# Designing a minibinder for a streptococcal DUF1934 protein

Target, a DUF1934 domain-containing protein from Streptococcus: MDIHLRNEIDLDGQIEVVDQQFQVEVKEKDGNLYLIYSNDEAEKVVIKCDEEELVMTRFSTPKSIMRFISGKEAIVTIPTPLGIQHFVTDTKRYQLNRSDQSVQLQYELKGLENQQLFASYDLEISWK

Starting binder, 63 residues: QEENEYYTEEEIKELTKQLKKKLKLYIVLKIAIALTPKNAKEAKKLYDEITAIAKKLRRAANQ

Predicted complex (target, then binder):
Amino acid sequence: MDIHLRNEIDLDGQIEVVDQQFQVEVKEKDGNLYLIYSNDEAEKVVIKCDEEELVMTRFSTPKSIMRFISGKEAIVTIPTPLGIQHFVTDTKRYQLNRSDQSVQLQYELKGLENQQLFASYDLEISWK
Amino acid sequence: QEENEYYTEEEIKELTKQLKKKLKLYIVLKIAIALTPKNAKEAKKLYDEITAIAKKLRRAANQ
């Protein structure tokens, strides 16, 4: 089974498309869907989602945690050379389709203190 | 070339501006979730550049 991730990134009016595919293990427990794969850096990635939110954990050292809550803001944690940094995701649209085996997210990345918009994203994840 | 031991106020301002810009770009790429080989190279380059600028700013703070 393969996971396909396509993200259209809008950075200051310039559009870039990121498109990748990996082998994925799919599990379901207590209404949560788990998508488990290894990225190109050989890091384990776990996506946990339901109809209200998606949480992506990348098992780097230290790990990164990205949370996307339907219609709400969430704090995200990203390791950088300056240490662990916190930012805000603002998820404008979120739709999990269990029958089509896909999730669609439209989200913005914002600074924590001043809510400055850094970029906008249109992410589609599918697994077949 | 030898690394500059003393930084002027203008140089410190420029290094800080570059650090903020490169950090923004790095985070934009990392939160995209998936990276092409090209984007992975770009993120690695940004990581190394941020590291180098941070070292210069730490030295400037001690001068």
């Amino acid at each position: 089974m393969d996971i396909h991730l396509r993200n259209e990134i809008d950075l200051d009016g310039q559009i870039e498309v990121v498109d990748q595919q990996f082998q994925v293990e799919v599990k379901e427990k207590d209404g949560n869907l788990y998508l488990i794969y290894s990225n190109d850096e050989a890091e384990k990635v776990v996506i946990k989602c339901d109809e209200e939110e998606l949480v992506m954990t990348r098992f780097s050292t230290p790990k990164s945690i990205m949370r996307f809550i339907s219609g709400k803001e969430a704090i995200v944690t990203i390791p950088t050379p300056l240490g662990i940094q916190h930012f805000v995701t603002d998820t404008k649209r979120y739709q999990l389709n269990r029958s089509d085996q896909s999730v669609q997210l439209q989200y913005e990345l914002k600074g924590l203190e001043n809510q400055q918009l850094f970029a906008s994203y249109d992410l589609e994840i599918s697994w077949k | 070339q030898e690394e500059n031991e003393y930084y002027t106020e203008e140089e410190i301002k420029e290094l800080t501006k570059q650090l903020k810009k490169k950090l923004k770009l790095y985070i934009v790429l990392k939160i995209a979730i998936a990276l092409t080989p090209k984007n992975a190279k770009e993120a690695k380059k940004l990581y190394d550049e941020i590291t180098a600028i941070a070292k210069k700013l730490r030295r400037a703070a001690n001068q």

The site consists mostly of strands lined with nonpolar and aromatic side chains. Binder I27, V28 and I31, in the first helix, and I33, in the following loop, rest against them, while both binder helices touch the target's T80–L82 loop. All structures and binding effects here are inferred by computation, not observed.

Each step makes substitutions in the current lead, the best binder so far.

## Step 1

Does N39G/Y47K affect binding? It seems to: predicted binding weakens. Both positions are in the binder's second helix. Glycine gives up the hydrogen bond from binder N39 to target E16. Lysine still touches target P81, but has no ring to lay against it. Either change could be responsible, and the starting design stays.

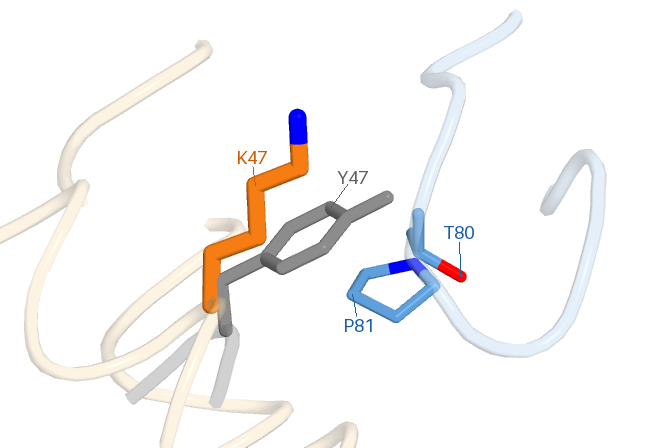
Y47K beside target T80 and P81, with the old side chain gray, the new one orange and target residues blue. Only one of the repeated predictions is pictured each time, with dashes for its possible hydrogen bonds; the text counts only contacts that most of the models share.

## Step 2

Would L23R/K24A/I31V/Y47F hurt the binder's grip? Yes, the prediction is far worse, and no reliable bound arrangement emerges. The original residues touch target T80, D12, a nonpolar pocket around M66, and P81, respectively. With no trustworthy new contacts to compare, the blame cannot be assigned.

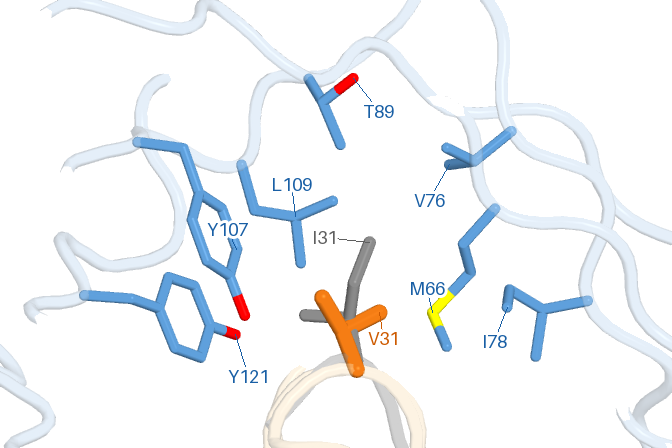
I31V with target M66, V76, Y107, L109 and Y121.

## Step 3

What impact does A40F/Y47W have on binding strength? Predicted strength increases greatly. In the second helix, binder A40 has no stable partner, whereas phenylalanine reaches target E41. Tryptophan extends the contact at position 47 from target P81 to T80 as well. Nearby, binder K44 gains a salt bridge to target E41, and the binder's A32 backbone trades target N7 for R58.

The larger rings plausibly cover more of the target's loops, though neither is tested alone. This variant becomes the current lead.

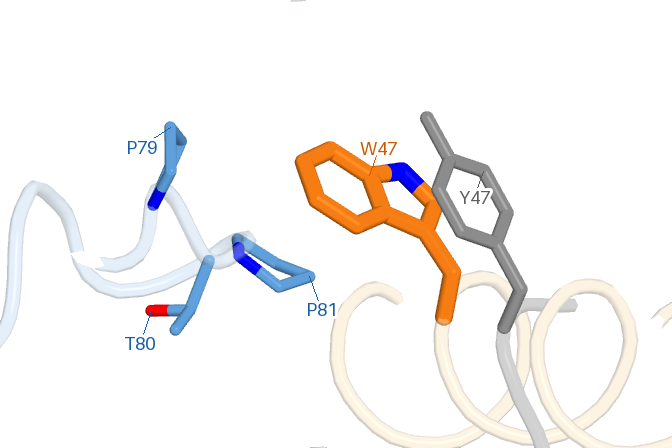
Y47W beside target P79, T80 and P81.

## Step 4

Does L19R/K30Y change how the binder binds? It appears to: modelled binding weakens sharply. In the first helix, arginine keeps position 19's contact with target L82. Tyrosine at 30 reaches target S64 and P79 but loses the backbone hydrogen bond to R58. Binder I27 also leaves target I78 and L109, so the ring may be unsettling neighboring packing.

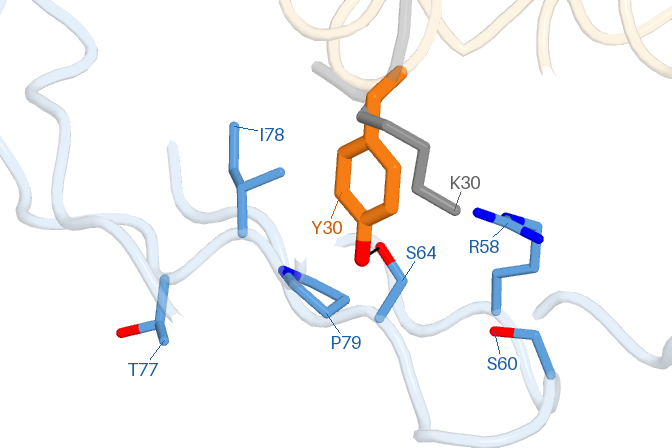
K30Y among target R58, S64, I78 and P79.

## Step 5

Would N39H/I50L loosen the grip? No, predicted binding holds about steady. Histidine preserves the hydrogen bond to target E16, as a similarly polar side chain can. Leucine, further along the second helix, keeps target P81 but loses L82. The current lead is unchanged.

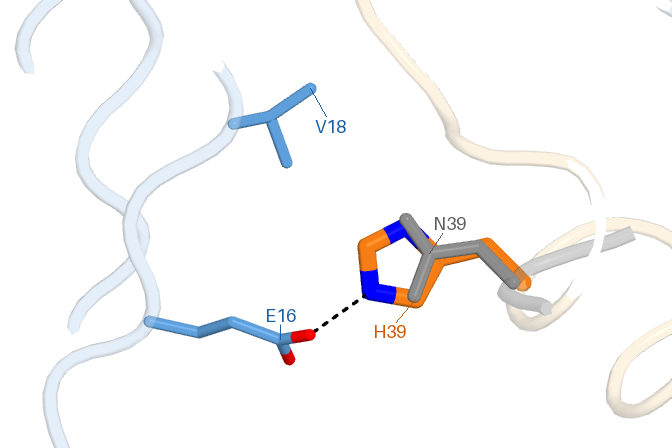
N39H near target E16 and V18.

## Step 6

How does K24M/K30R/L35N/N39F affect binding strength? Computed strength falls steeply. Methionine keeps target F118 but cannot form the salt bridge to D12. Arginine stays near the like-charged target R58 without the backbone hydrogen bond, and phenylalanine trades target E16 for I9 and V18. Asparagine retains the backbone bond to target Q20. The lost polar pairings may outweigh the new packing.

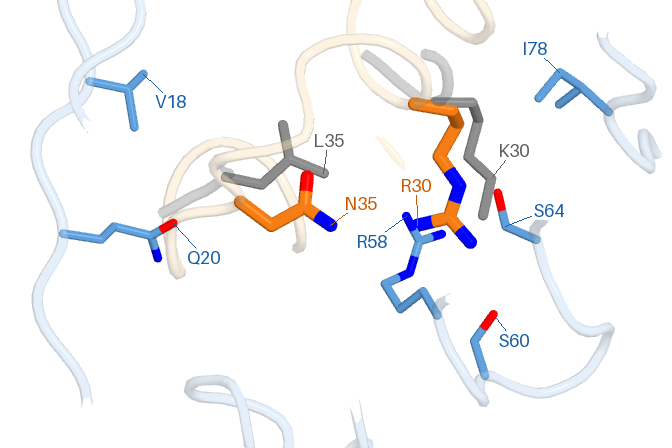
K30R and L35N with target Q20, R58 and I78.

## Step 7

Does L23Q/A34Y affect binding? Apparently so: the prediction is much weaker. Glutamine in the first helix adds a hydrogen bond to target T80. In the binder's loop, tyrosine lies against target Q20, whereas alanine touches L5. Binder I27 loses target I78 and L109, suggesting that the pair disturbs how the helix sits.

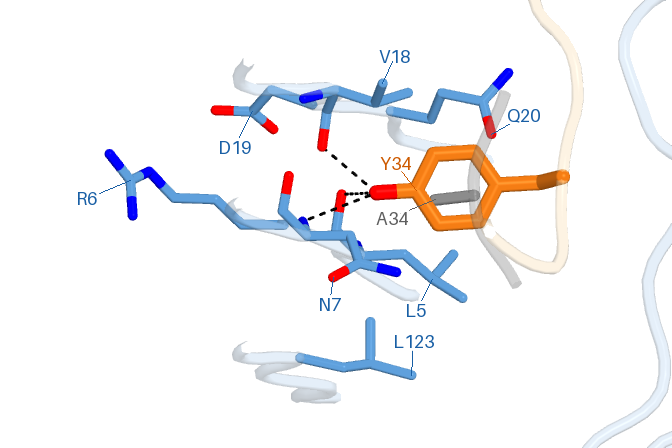
A34Y near target L5, V18 and Q20.

## Step 8

Would I33V/W47I hurt the grip? Yes, it is expected to weaken considerably. The shorter valine keeps target M56 and L123 but touches M66 in place of F68. Isoleucine at 47 keeps target P81 and loses T80. Both side chains remain nonpolar, so size and shape probably matter here.

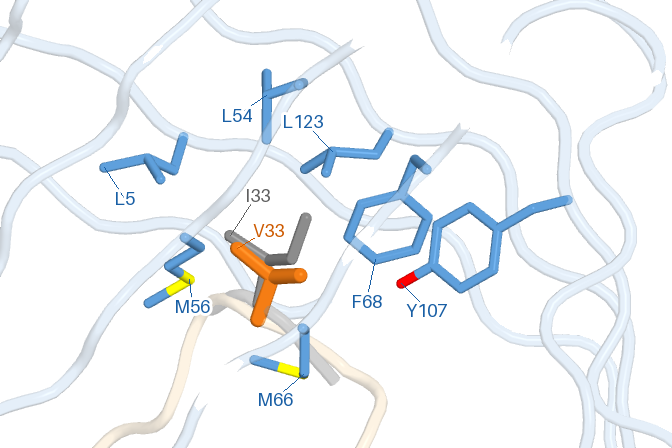
I33V among target M56, M66, F68 and L123.

## Step 9

What does K30G/I33T do to binding strength? Predicted strength drops heavily. Glycine loses the contacts with target R58 and I78, and threonine those with M56, F68 and L123. Neither finds a lasting replacement. A small polar side chain is probably a poor match for the nonpolar pocket at 33, although glycine may also loosen the helix end.

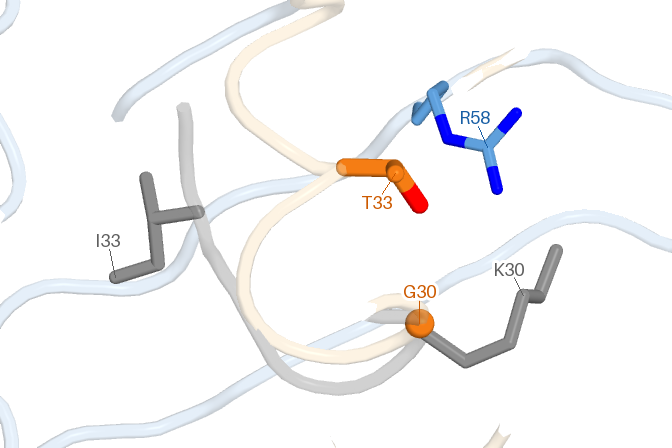
I33T and K30G with target R58, the old binder laid onto the new pose.

## Step 10

Does L19F/L25F alter binding? It seems to: computed binding is far weaker. Both rings sit in the first helix. Phenylalanine at 19 keeps target L82, and at 25 it makes fuller contact with target L11 than leucine does. Binder I50 loses target L82, but the contacts do not explain so large a decline.

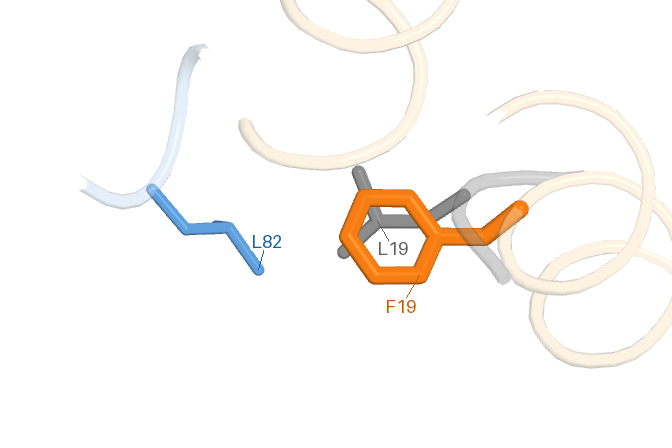
L19F beside target L82.

## Step 11

Would I31Y/L35S weaken the grip? Yes, severely, in the model. Binder I31 nests among target M66, V76, T89, Y107, L109 and Y121, and its backbone hydrogen-bonds to Y107. Tyrosine abandons all of these for target S64, I78 and P79, suggesting that it is too bulky for the pocket. Serine keeps the backbone bond to target Q20.

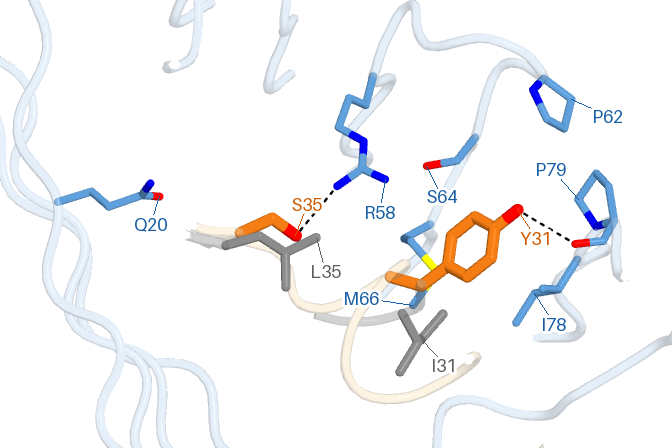
I31Y and L35S with target Q20, S64, I78 and P79.

## Step 12

What impact does L25E/A34E/L35H/I50L have? Predicted binding strength decreases greatly. Glutamate at 25 loses a faint contact with target L11. At 34 it adds target F22 and a hydrogen bond to Y37, but places a charge beside nonpolar L5, which may be costly. Histidine loses the backbone bond to target Q20, and leucine again loses L82.

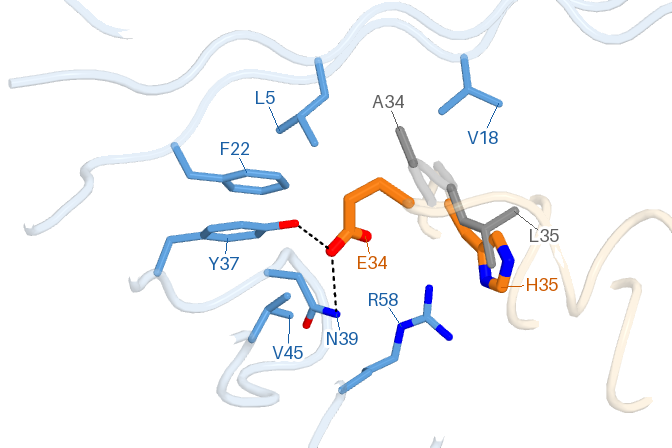
A34E and L35H with target L5, F22, Y37 and R58.

## Step 13

Does K24V/F40G affect binding? It appears to: predicted binding weakens. Valine touches target F118 but gives up the salt bridge to D12. Glycine removes the ring from target E41, and binder P37 loses target D40. This fits a useful role for binder F40 without isolating it.

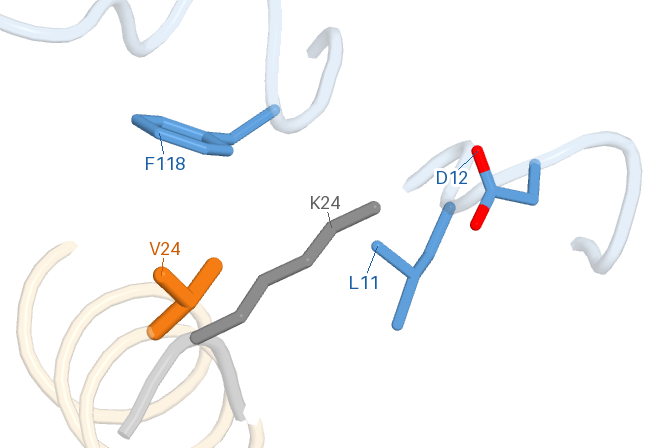
K24V near target L11, D12 and F118.

## Step 14

Would I31R/A34Y/L35Q/N39K hurt the grip? Yes, modelled binding is much weaker. Arginine finds hydrogen bonds to target S64 and T77 but loses packing against V76, T89, Y107 and Y121. Tyrosine moves position 34 from target L5 to I9 and V18. Glutamine adds a hydrogen bond to target Y37, and lysine forms a salt bridge with E16. These polar gains seem unable to repay the lost pocket packing.

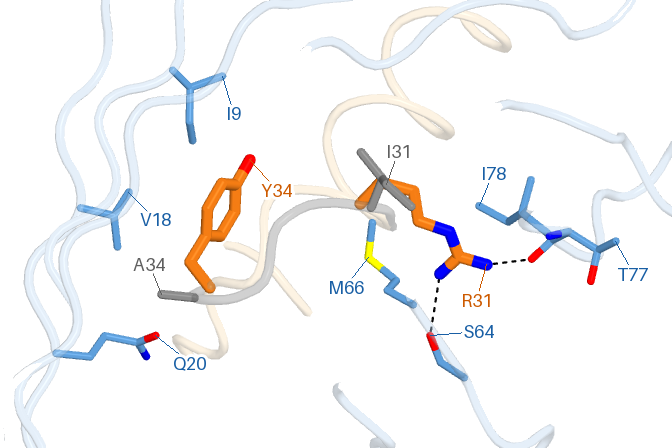
I31R and A34Y with target I9, V18, S64, M66 and T77.

## Step 15

How does L19E/I31V/A32S/A54G change binding strength? Computed strength decreases. Valine stays in the pocket but no longer reaches target V76 or T89, so it probably underfills the space. Serine trades target R58 and Y121 for a backbone bond to N7. Glutamate keeps target L82, while glycine loses a marginal touch on it.

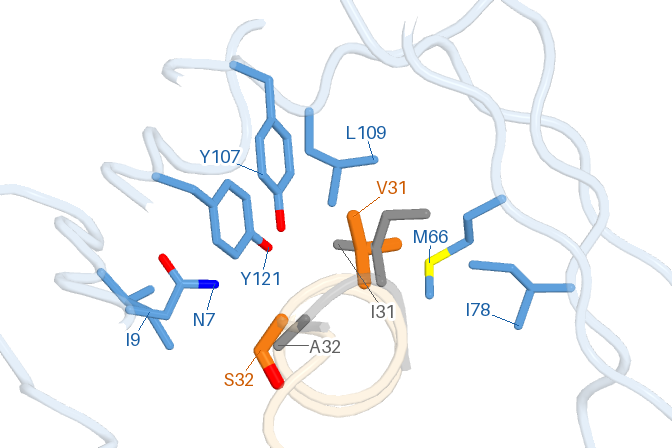
I31V and A32S with target N7, M66, Y107, L109 and Y121.

## Step 16

Does L19K/K30Q/A32Q/K44R affect binding? It doesn't appear to: the prediction is about the same. Glutamine at 30 hydrogen-bonds to target R58 and keeps I78, without the like charge. Glutamine at 32 loses the backbone bond to target R58 but keeps Y121 and adds I9. Lysine retains target L82, and arginine the salt bridge to E41. Gains and losses may cancel, and the current lead stays.

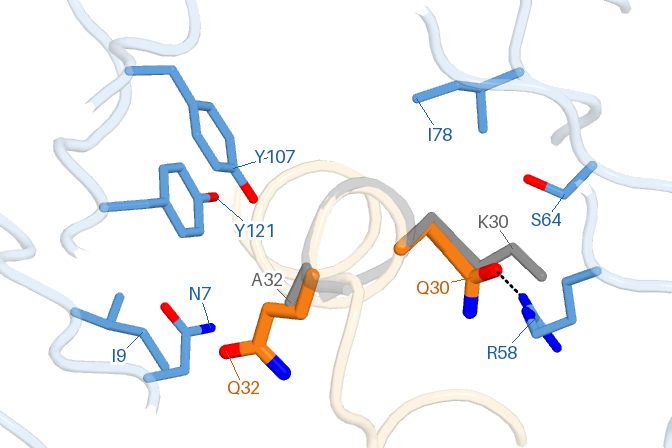
A32Q and K30Q with target I9, R58, I78 and Y121.

## Step 17

Would L19I/L35F loosen the grip? Yes, it is predicted to weaken. The direct contacts survive: position 19 touches target L82, and the backbone at 35 bonds to Q20. However, binder K30 and A32 both lose their backbone bonds to target R58, and A32 leaves Y121. The cost may come from a shift in the binder's loop.

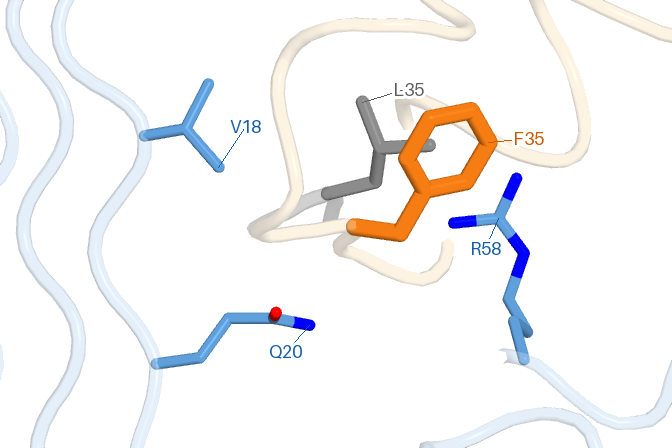
L35F near target V18, Q20 and R58.

## Step 18

What impact does E5T/L19G/P37L/I50M have on binding strength? Predicted strength increases. Position 5 has no stable target contact before or after, and glycine at 19 only grazes target L82. In the second helix, leucine keeps target D40, and methionine keeps P81 and L82.

Elsewhere, binder L23, K30 and T51 gain target Q85, S64 and P81, respectively, while binder K44 loses its salt bridge. A smaller residue at 19 and a flexible methionine may let the helices settle around the target's loop, but no substitution is isolated. This variant becomes the current lead.

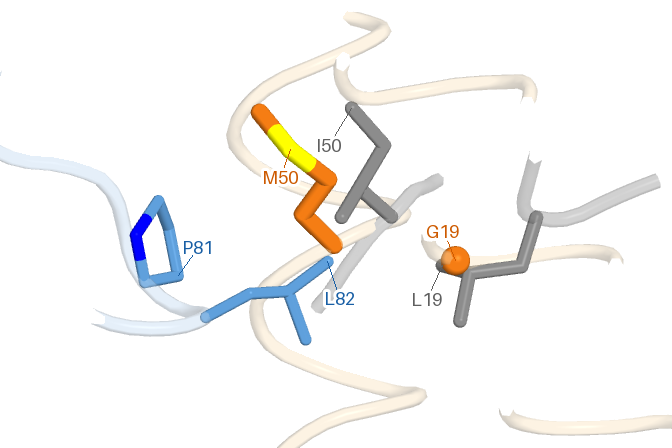
I50M and L19G beside target P81 and L82.

## What the target wants

The best design comes from step 18. It carries A40F/Y47W and E5T/L19G/P37L/I50M, and is predicted to bind far better than the start, with a confidently modelled interface.

Final binder: QEENTYYTEEEIKELTKQGKKKLKLYIVLKIAIALTLKNFKEAKKLWDEMTAIAKKLRRAANQ

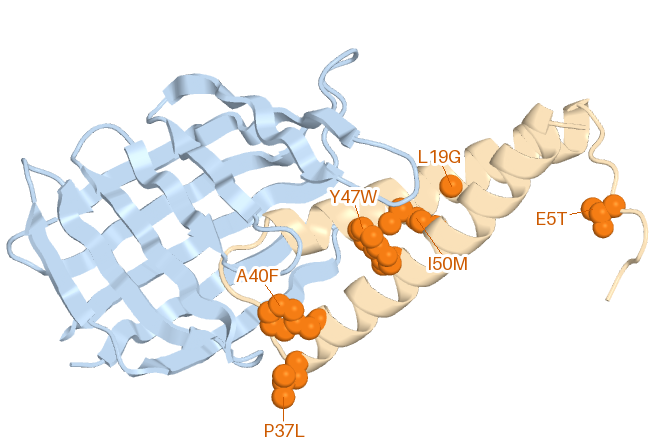
The final complex, with the target pale blue, the binder pale orange and side chains that differ from the start as orange spheres.

Every step combines substitutions, so preferences at single positions are inferences. The predictions favor a closely fitted aliphatic center: binder I31 in the pocket around target M66 and Y107, I33 against target M56, F68 and L123, and I27 and V28 packing alongside. They also favor a small residue at binder position 34, and a loop shape that preserves backbone hydrogen bonds to the target's strands.

At the edges, they favor large aromatics at binder positions 40 and 47, against target E41 and T80/P81, with M50 covering target P81 and L82. Lysine or glutamine suits binder position 30, beside target R58, and asparagine or histidine suits 39, beside target E16. Binder position 19 need not be large.

They disfavor shrinking or adding polarity at binder positions 31 and 33, putting a ring at 30, 31 or 34, and gaining peripheral hydrogen bonds at the expense of central packing.